Student: The target is copper resistance protein CopC from Alphaproteobacteria: MNHFLKLLTLVSFGTAVFSQALAHSDIEMTIPDNEAILEEVPETITIHMISKVRLTKVEMQYEDHPIVKIDISEYKKFQKEFTLTIETMGAGIYGIFWRALGQDGHPMNGSFTFTVIE

The starting nanobody, numbered sequentially along its chain, is: DVQLVESGGGLVQPGGSLRLSCAYSGSIDSIKIVDWYRQAPGKERELVAGIGSEDYPGADSTNYADSVKGRFTISRDSAKNTVYLQMNSLKPEDTAVYYCNAYTDDDYSQATYWGQGTQVTVSS

Folding the sequences together gives this model.
Amino acid sequence: MNHFLKLLTLVSFGTAVFSQALAHSDIEMTIPDNEAILEEVPETITIHMISKVRLTKVEMQYEDHPIVKIDISEYKKFQKEFTLTIETMGAGIYGIFWRALGQDGHPMNGSFTFTVIE
Amino acid sequence: DVQLVESGGGLVQPGGSLRLSCAYSGSIDSIKIVDWYRQAPGKERELVAGIGSEDYPGADSTNYADSVKGRFTISRDSAKNTVYLQMNSLKPEDTAVYYCNAYTDDDYSQATYWGQGTQVTVSS
């Protein structure tokens, strides 16, 4: 599914657009917001999807450290909102990567980042 | 790639039982979830039941639509590469084509694969 990432999107076209790597966000919002700059590491993250999904994997990468899995075992049903505890690693850049299944069985994935300053 | 073959559908009277089988083959090591979906004529495909493999400590789950809870049971026999759907107390509303779906996930990609479906008809 790395070929999914070639699916980028664009917005409008009159001219250049869209059909290549279309990456539509299935996320209504996240906490922290994507690319947020924070003064303290949050103890949790929240992902709010546009439609009900079943999470299948959530991973976190702090800076260049190995990717770690975030525990999603509490969330076994289709739902829109997920609040997950993360390990605090200090100031730096955090990447969150998620995968999910829609109610119709299609796979979805996405990511967001936030930065914690000292 | 993963191949899925459903079997076990048929015609049954209300209150009857059927057991569906979903045999999977191919690149099966990356299969993380096997689901049963169904689609009645003119309706959207809907999840019926699913069974996940253990990827996290403590995560071991089955998942059921509210309309089938208590009547249907999903199970897995990994030695036979097969997932079963035991359907008891069948109702006319359970009439549909039942599809097996496998979700694969490895470090780099994810995908889903569908079988061709098996017809279940509940009718007197």

Tutor: Every structure and effect here is a prediction, and none comes from measurement.

Student: The first step changes the binder's G to D at position 52 and Q to I at position 110. What happens?

Tutor: Computed binding goes up, and this becomes the template, the design that further mutations build on. In CDR3, Q110 lay against target R99 and P107 and hydrogen bonded to the backbone of M108. I110 gives up that bond but touches all three residues and N109, which suggests a branched hydrophobic side chain suits the patch. Binder position 52 has no lasting contact before or after. Elsewhere, binder D107 engages target K57 and R99, and binder Y103 reaches target P107, while binder N63, D106 and S109 lose hydrogen bonds. Neither mutation can be credited alone.

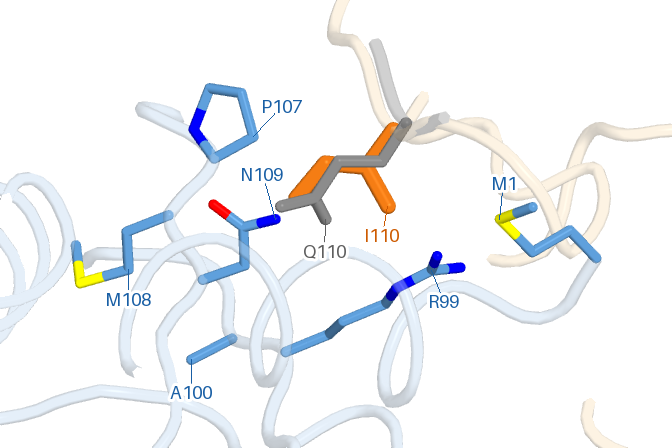
Q to I at position 110, with the old side chain gray, the new one orange, and target residues including R99, P107, M108 and N109 blue. Each close-up shows one of several predicted models, with close polar atoms joined by dashes; the text goes by what most predictions agree on, which may be fewer bonds.

Student: What about Y to T at position 103 with D to E at position 105?

Tutor: The pair scores far below the template, which stays. Binder Y103 hydrogen bonded to target T56 and rested on T56, L101 and P107, while binder D105 formed salt bridges with target K57 and R99. The variant cannot be placed reliably, so its contacts are unknown. Losing the ring, lengthening the acid, or both could be responsible.

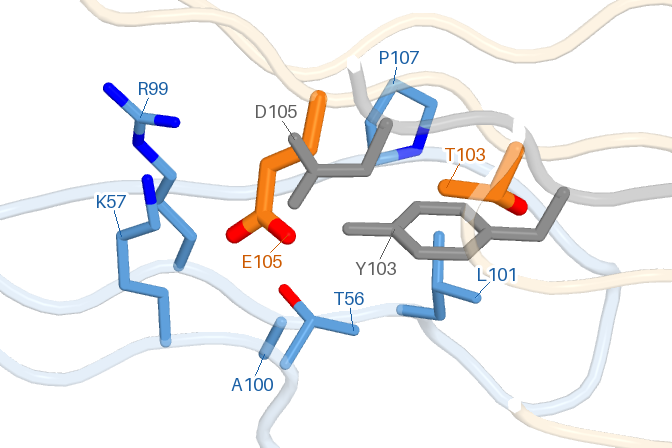
Y to T at position 103 and D to E at position 105, with target T56, K57, R99, L101 and P107.

Student: And D to S at position 29, E to K at position 54 and Y to S at position 108?

Tutor: This design is predicted to bind more tightly and becomes the template. In CDR2, E54 only grazed target K76, whereas K54 lies against target T56. Binder position 29 still has no lasting contact, and position 108 goes from brushing target R99 to brushing H3 as well. The lysine contact may help, but this step does not isolate it.

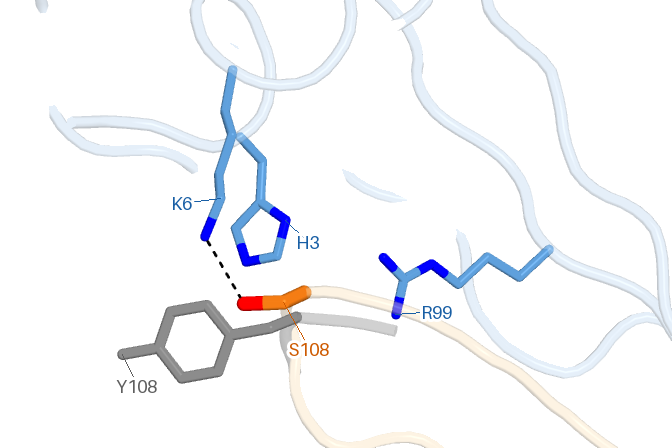
Y to S at position 108, with target H3, K6 and R99.

Student: How does S to T at position 109 fare?

Tutor: Computed binding is essentially unchanged, so the template keeps serine. Both side chains only skim target R99, and the extra methyl group seems to find little to do.

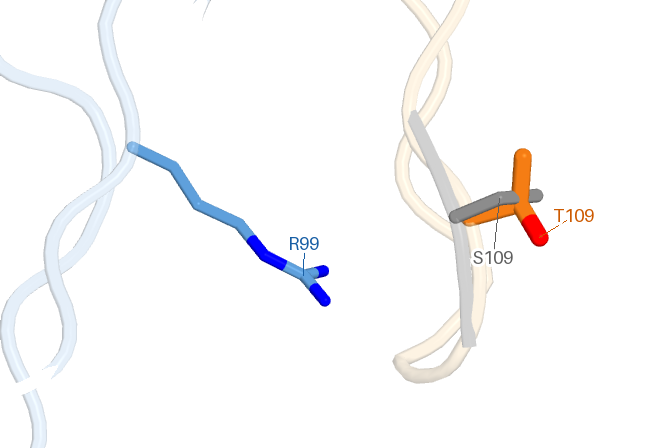
S to T at position 109, with target R99.

Student: What does D to E at position 35 do?

Tutor: It is strongly disfavored by the calculation and is dropped. D35, in CDR1, formed a salt bridge with target R54, and the variant has no dependable bound arrangement. Since the charge is the same, the extra length is the likely problem.

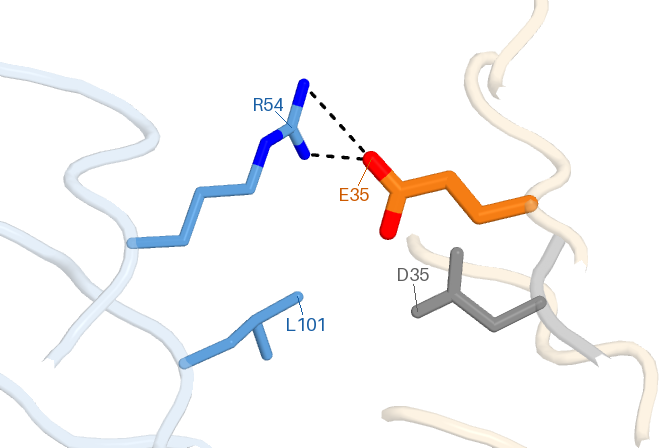
D to E at position 35, with target R54 and L101.

Student: And D to G at position 35?

Tutor: That outperforms the template in silico and replaces it. G35 makes no lasting contact, but binder D52 now takes over the salt bridge with target R54. Binder Y56 gains a hydrogen bond to the backbone of target T56, and framework Y37 trades a bond to the backbone of target Q103 for contact with G105. Taken with the glutamate result, this suggests that space is tight at position 35, and that removing the side chain lets another acid serve the arginine.

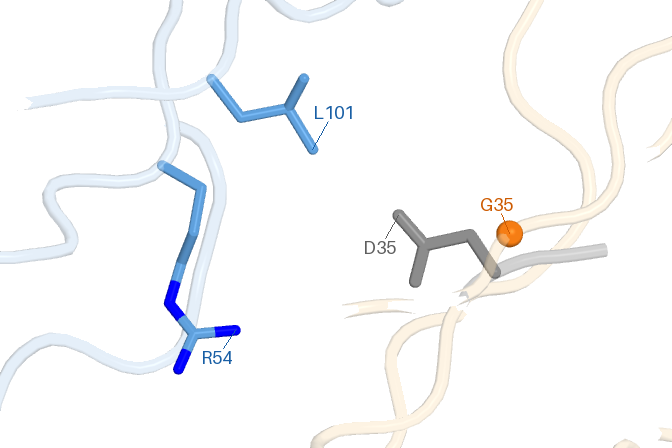
D to G at position 35, with target R54 and L101.

Student: What follows from Y to V at position 103 with D to R at position 105?

Tutor: Computed binding goes down sharply, and the template stands. The variant's placement is too uncertain to give contacts. Valine lacks the hydroxyl and broad ring with which Y103 covered target T56, A100, L101 and P107. Arginine brings a positive charge where D105 paired with target K57 and R99. Either could plausibly do the damage.

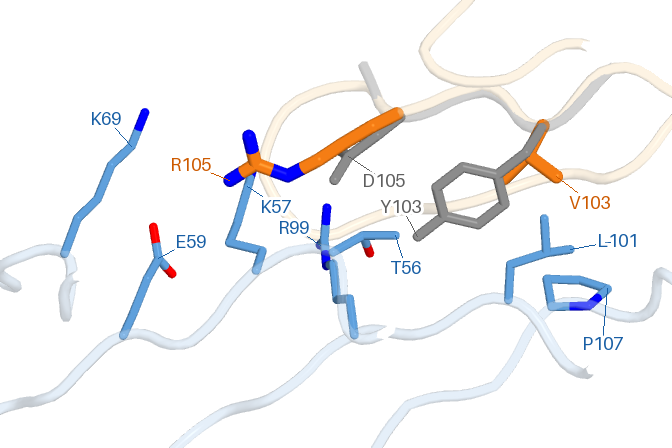
Y to V at position 103 and D to R at position 105, laid onto the template's pose, with target T56, K57, R99, L101 and P107.

Student: How about Y to R at position 56 with D to N at position 105?

Tutor: The variant is predicted to bind far more weakly and is set aside, with no trustworthy model of its complex. Binder Y56 had leaned on target T56 and bonded to its backbone. Asparagine keeps roughly the shape of D105 but not the charge that complements target K57 and R99. That charge may matter, though the lost tyrosine could also explain the result.

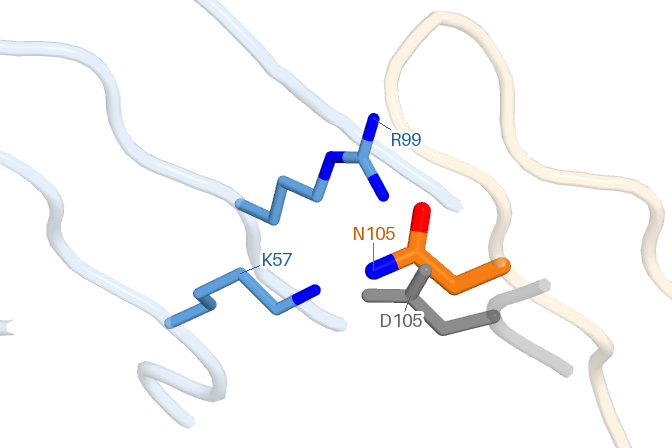
D to N at position 105, laid onto the template's pose, with target K57 and R99.

Student: And D to E at position 105 with A to V at position 111?

Tutor: This step scores far below the template and is not kept. Binder A111 only brushed target P107, and how the variant sits is unclear. Glutamate may overshoot the geometry that lets D105 bridge target K57 and R99, or valine may crowd the loop.

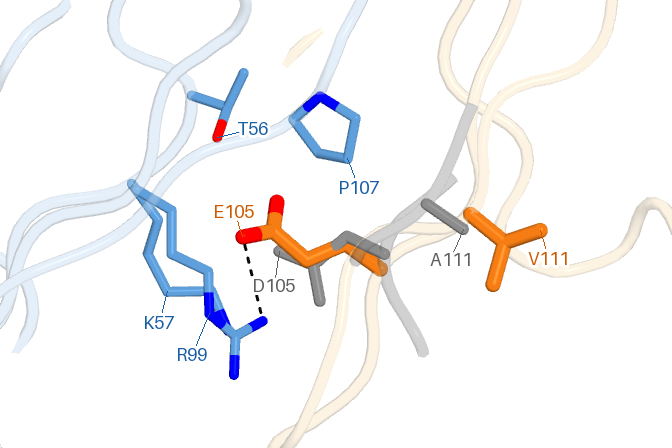
D to E at position 105 and A to V at position 111, with target T56, K57, R99 and P107.

Student: What happens with I to P at position 110?

Tutor: It underperforms in silico, so isoleucine stays. Proline still touches target R99, P107 and N109 but loses M108, and binder D107 loses its salt bridge with target K57. A backbone hydrogen bond appears between binder L47 and target Q103, apparently without compensating. Proline's shorter reach and constrained backbone may fit this part of CDR3 less well.

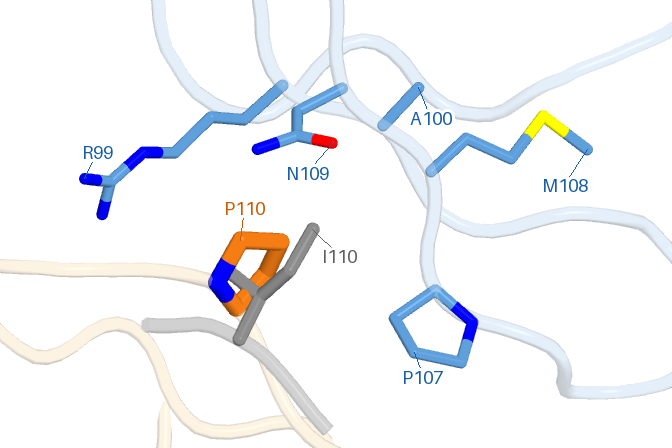
I to P at position 110, with target R99, P107, M108 and N109.

Student: What about Y to D at position 103?

Tutor: The calculation strongly disfavors it, and tyrosine remains. No reliable complex emerges, but this single mutation does isolate the position. A small charged side chain probably cannot replace a ring that covers target A100, L101 and P107 while its hydroxyl bonds to T56.

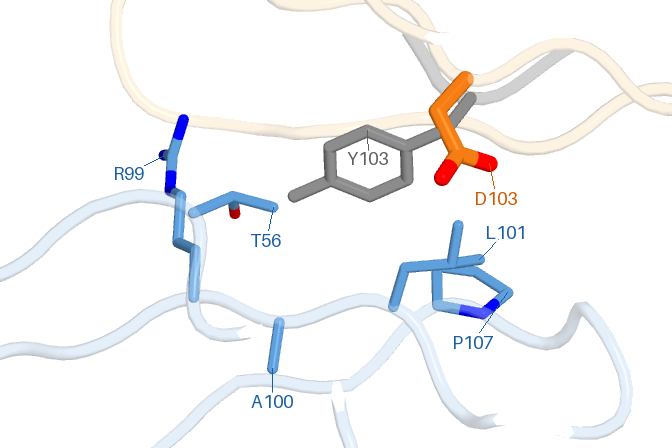
Y to D at position 103, laid onto the template's pose, with target T56, A100, L101 and P107.

Student: And D to M at position 52 with T to H at position 112?

Tutor: Computed binding goes down steeply, leaving the template as it is. Methionine cannot form the salt bridge that D52 made with target R54. Histidine is bulkier than T112, which sat against target P107 and bonded to the backbone of G105. With the variant's position unresolved, the two effects cannot be separated.

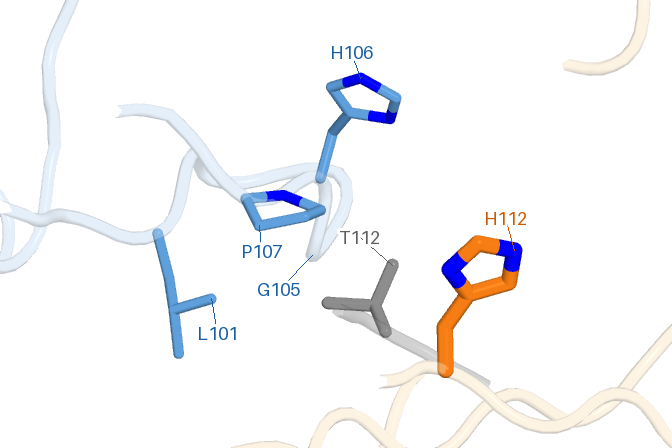
T to H at position 112, with target L101, G105, H106 and P107.

Student: What comes of Y to H at position 103, D to E at position 107 and S to W at position 108?

Tutor: Together they underperform by a wide margin in silico, and none is retained. The new contacts cannot be read with confidence. Histidine offers a smaller, more polar ring than Y103. Glutamate may disturb the salt bridge to target K57 and backbone bond to R99 that binder D107 made. Tryptophan adds bulk where S108 hardly met target R99. Any of these could contribute.

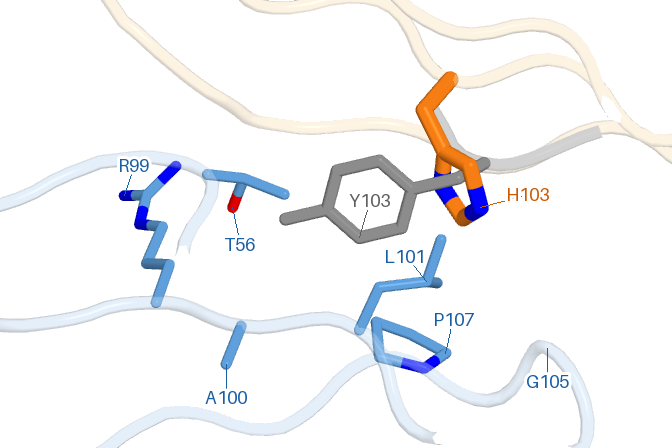
Y to H at position 103, with target T56, A100, L101 and P107.

Student: How does I to W at position 33 turn out?

Tutor: It is predicted to bind more weakly, so the template keeps I33. That CDR1 residue rested on target R54 and L101, whereas tryptophan keeps L101 and exchanges R54 for F78. Binder Y37 gains a bond to the backbone of target Q103, but binder N101 loses its bond to target G105, and binder Y103 loses target A100. The large ring may nudge its neighbors out of place.

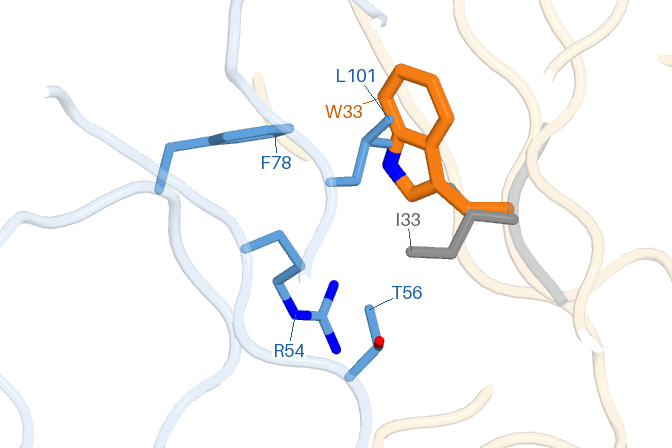
I to W at position 33, with target R54, T56, F78 and L101.

Student: And S to T at position 108 with T to R at position 112?

Tutor: The pair scores far below the template and is discarded. Binder position 108 still only grazes target R99. R112 keeps threonine's bond to the backbone of target G105 and its contact with P107, and also presses against G105. However, binder N101 and W114 both lose that glycine, and binder Y103 loses target A100. Arginine may displace them, though its effect is not isolated.

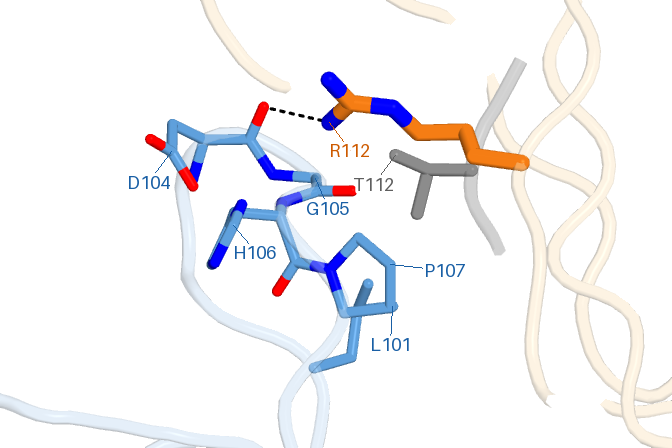
T to R at position 112, with target D104, G105, H106 and P107.

Student: Which design comes out best overall?

Tutor: The template formed by D to G at position 35 scores far above the start, and its interface is predicted with confidence. It carries S29, G35, D52, K54, S108 and I110, and its sequence is: DVQLVESGGGLVQPGGSLRLSCAYSGSISSIKIVGWYRQAPGKERELVAGIDSKDYPGADSTNYADSVKGRFTISRDSAKNTVYLQMNSLKPEDTAVYYCNAYTDDDSSIATYWGQGTQVTVSS

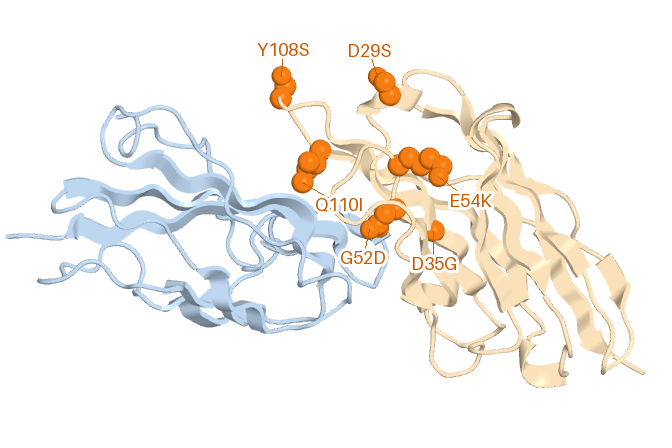
The whole final complex, with the target pale blue, the binder pale orange, and side chains that differ from the start as orange spheres.

Student: What does this target want from a binder?

Tutor: The predictions favor acids facing its basic residues: binder D52 at target R54, binder D105 at target K57 and R99, and binder D107 at target K57. They also favor hydrophobic cover of its strands, with binder Y103 across target T56, A100, L101 and P107, binder I110 along target R99 and P107 to N109, and binder I33 on target R54 and L101. Around these, binder Y37, N101, T112 and W114 gather at target G105, binder Y56 holds target T56, and framework L47 and N63 meet the target loop from K76 to F78.

Single mutations argue for glycine at binder position 35 and against glutamate there, aspartate at 103, proline at 110 and tryptophan at 33. Replacing D105 or enlarging T112 is also disfavored, though only seen alongside other mutations. Overall, the predictions favor keeping the tyrosine at 103, short acids opposite the positive charges, and compact side chains where space appears tight.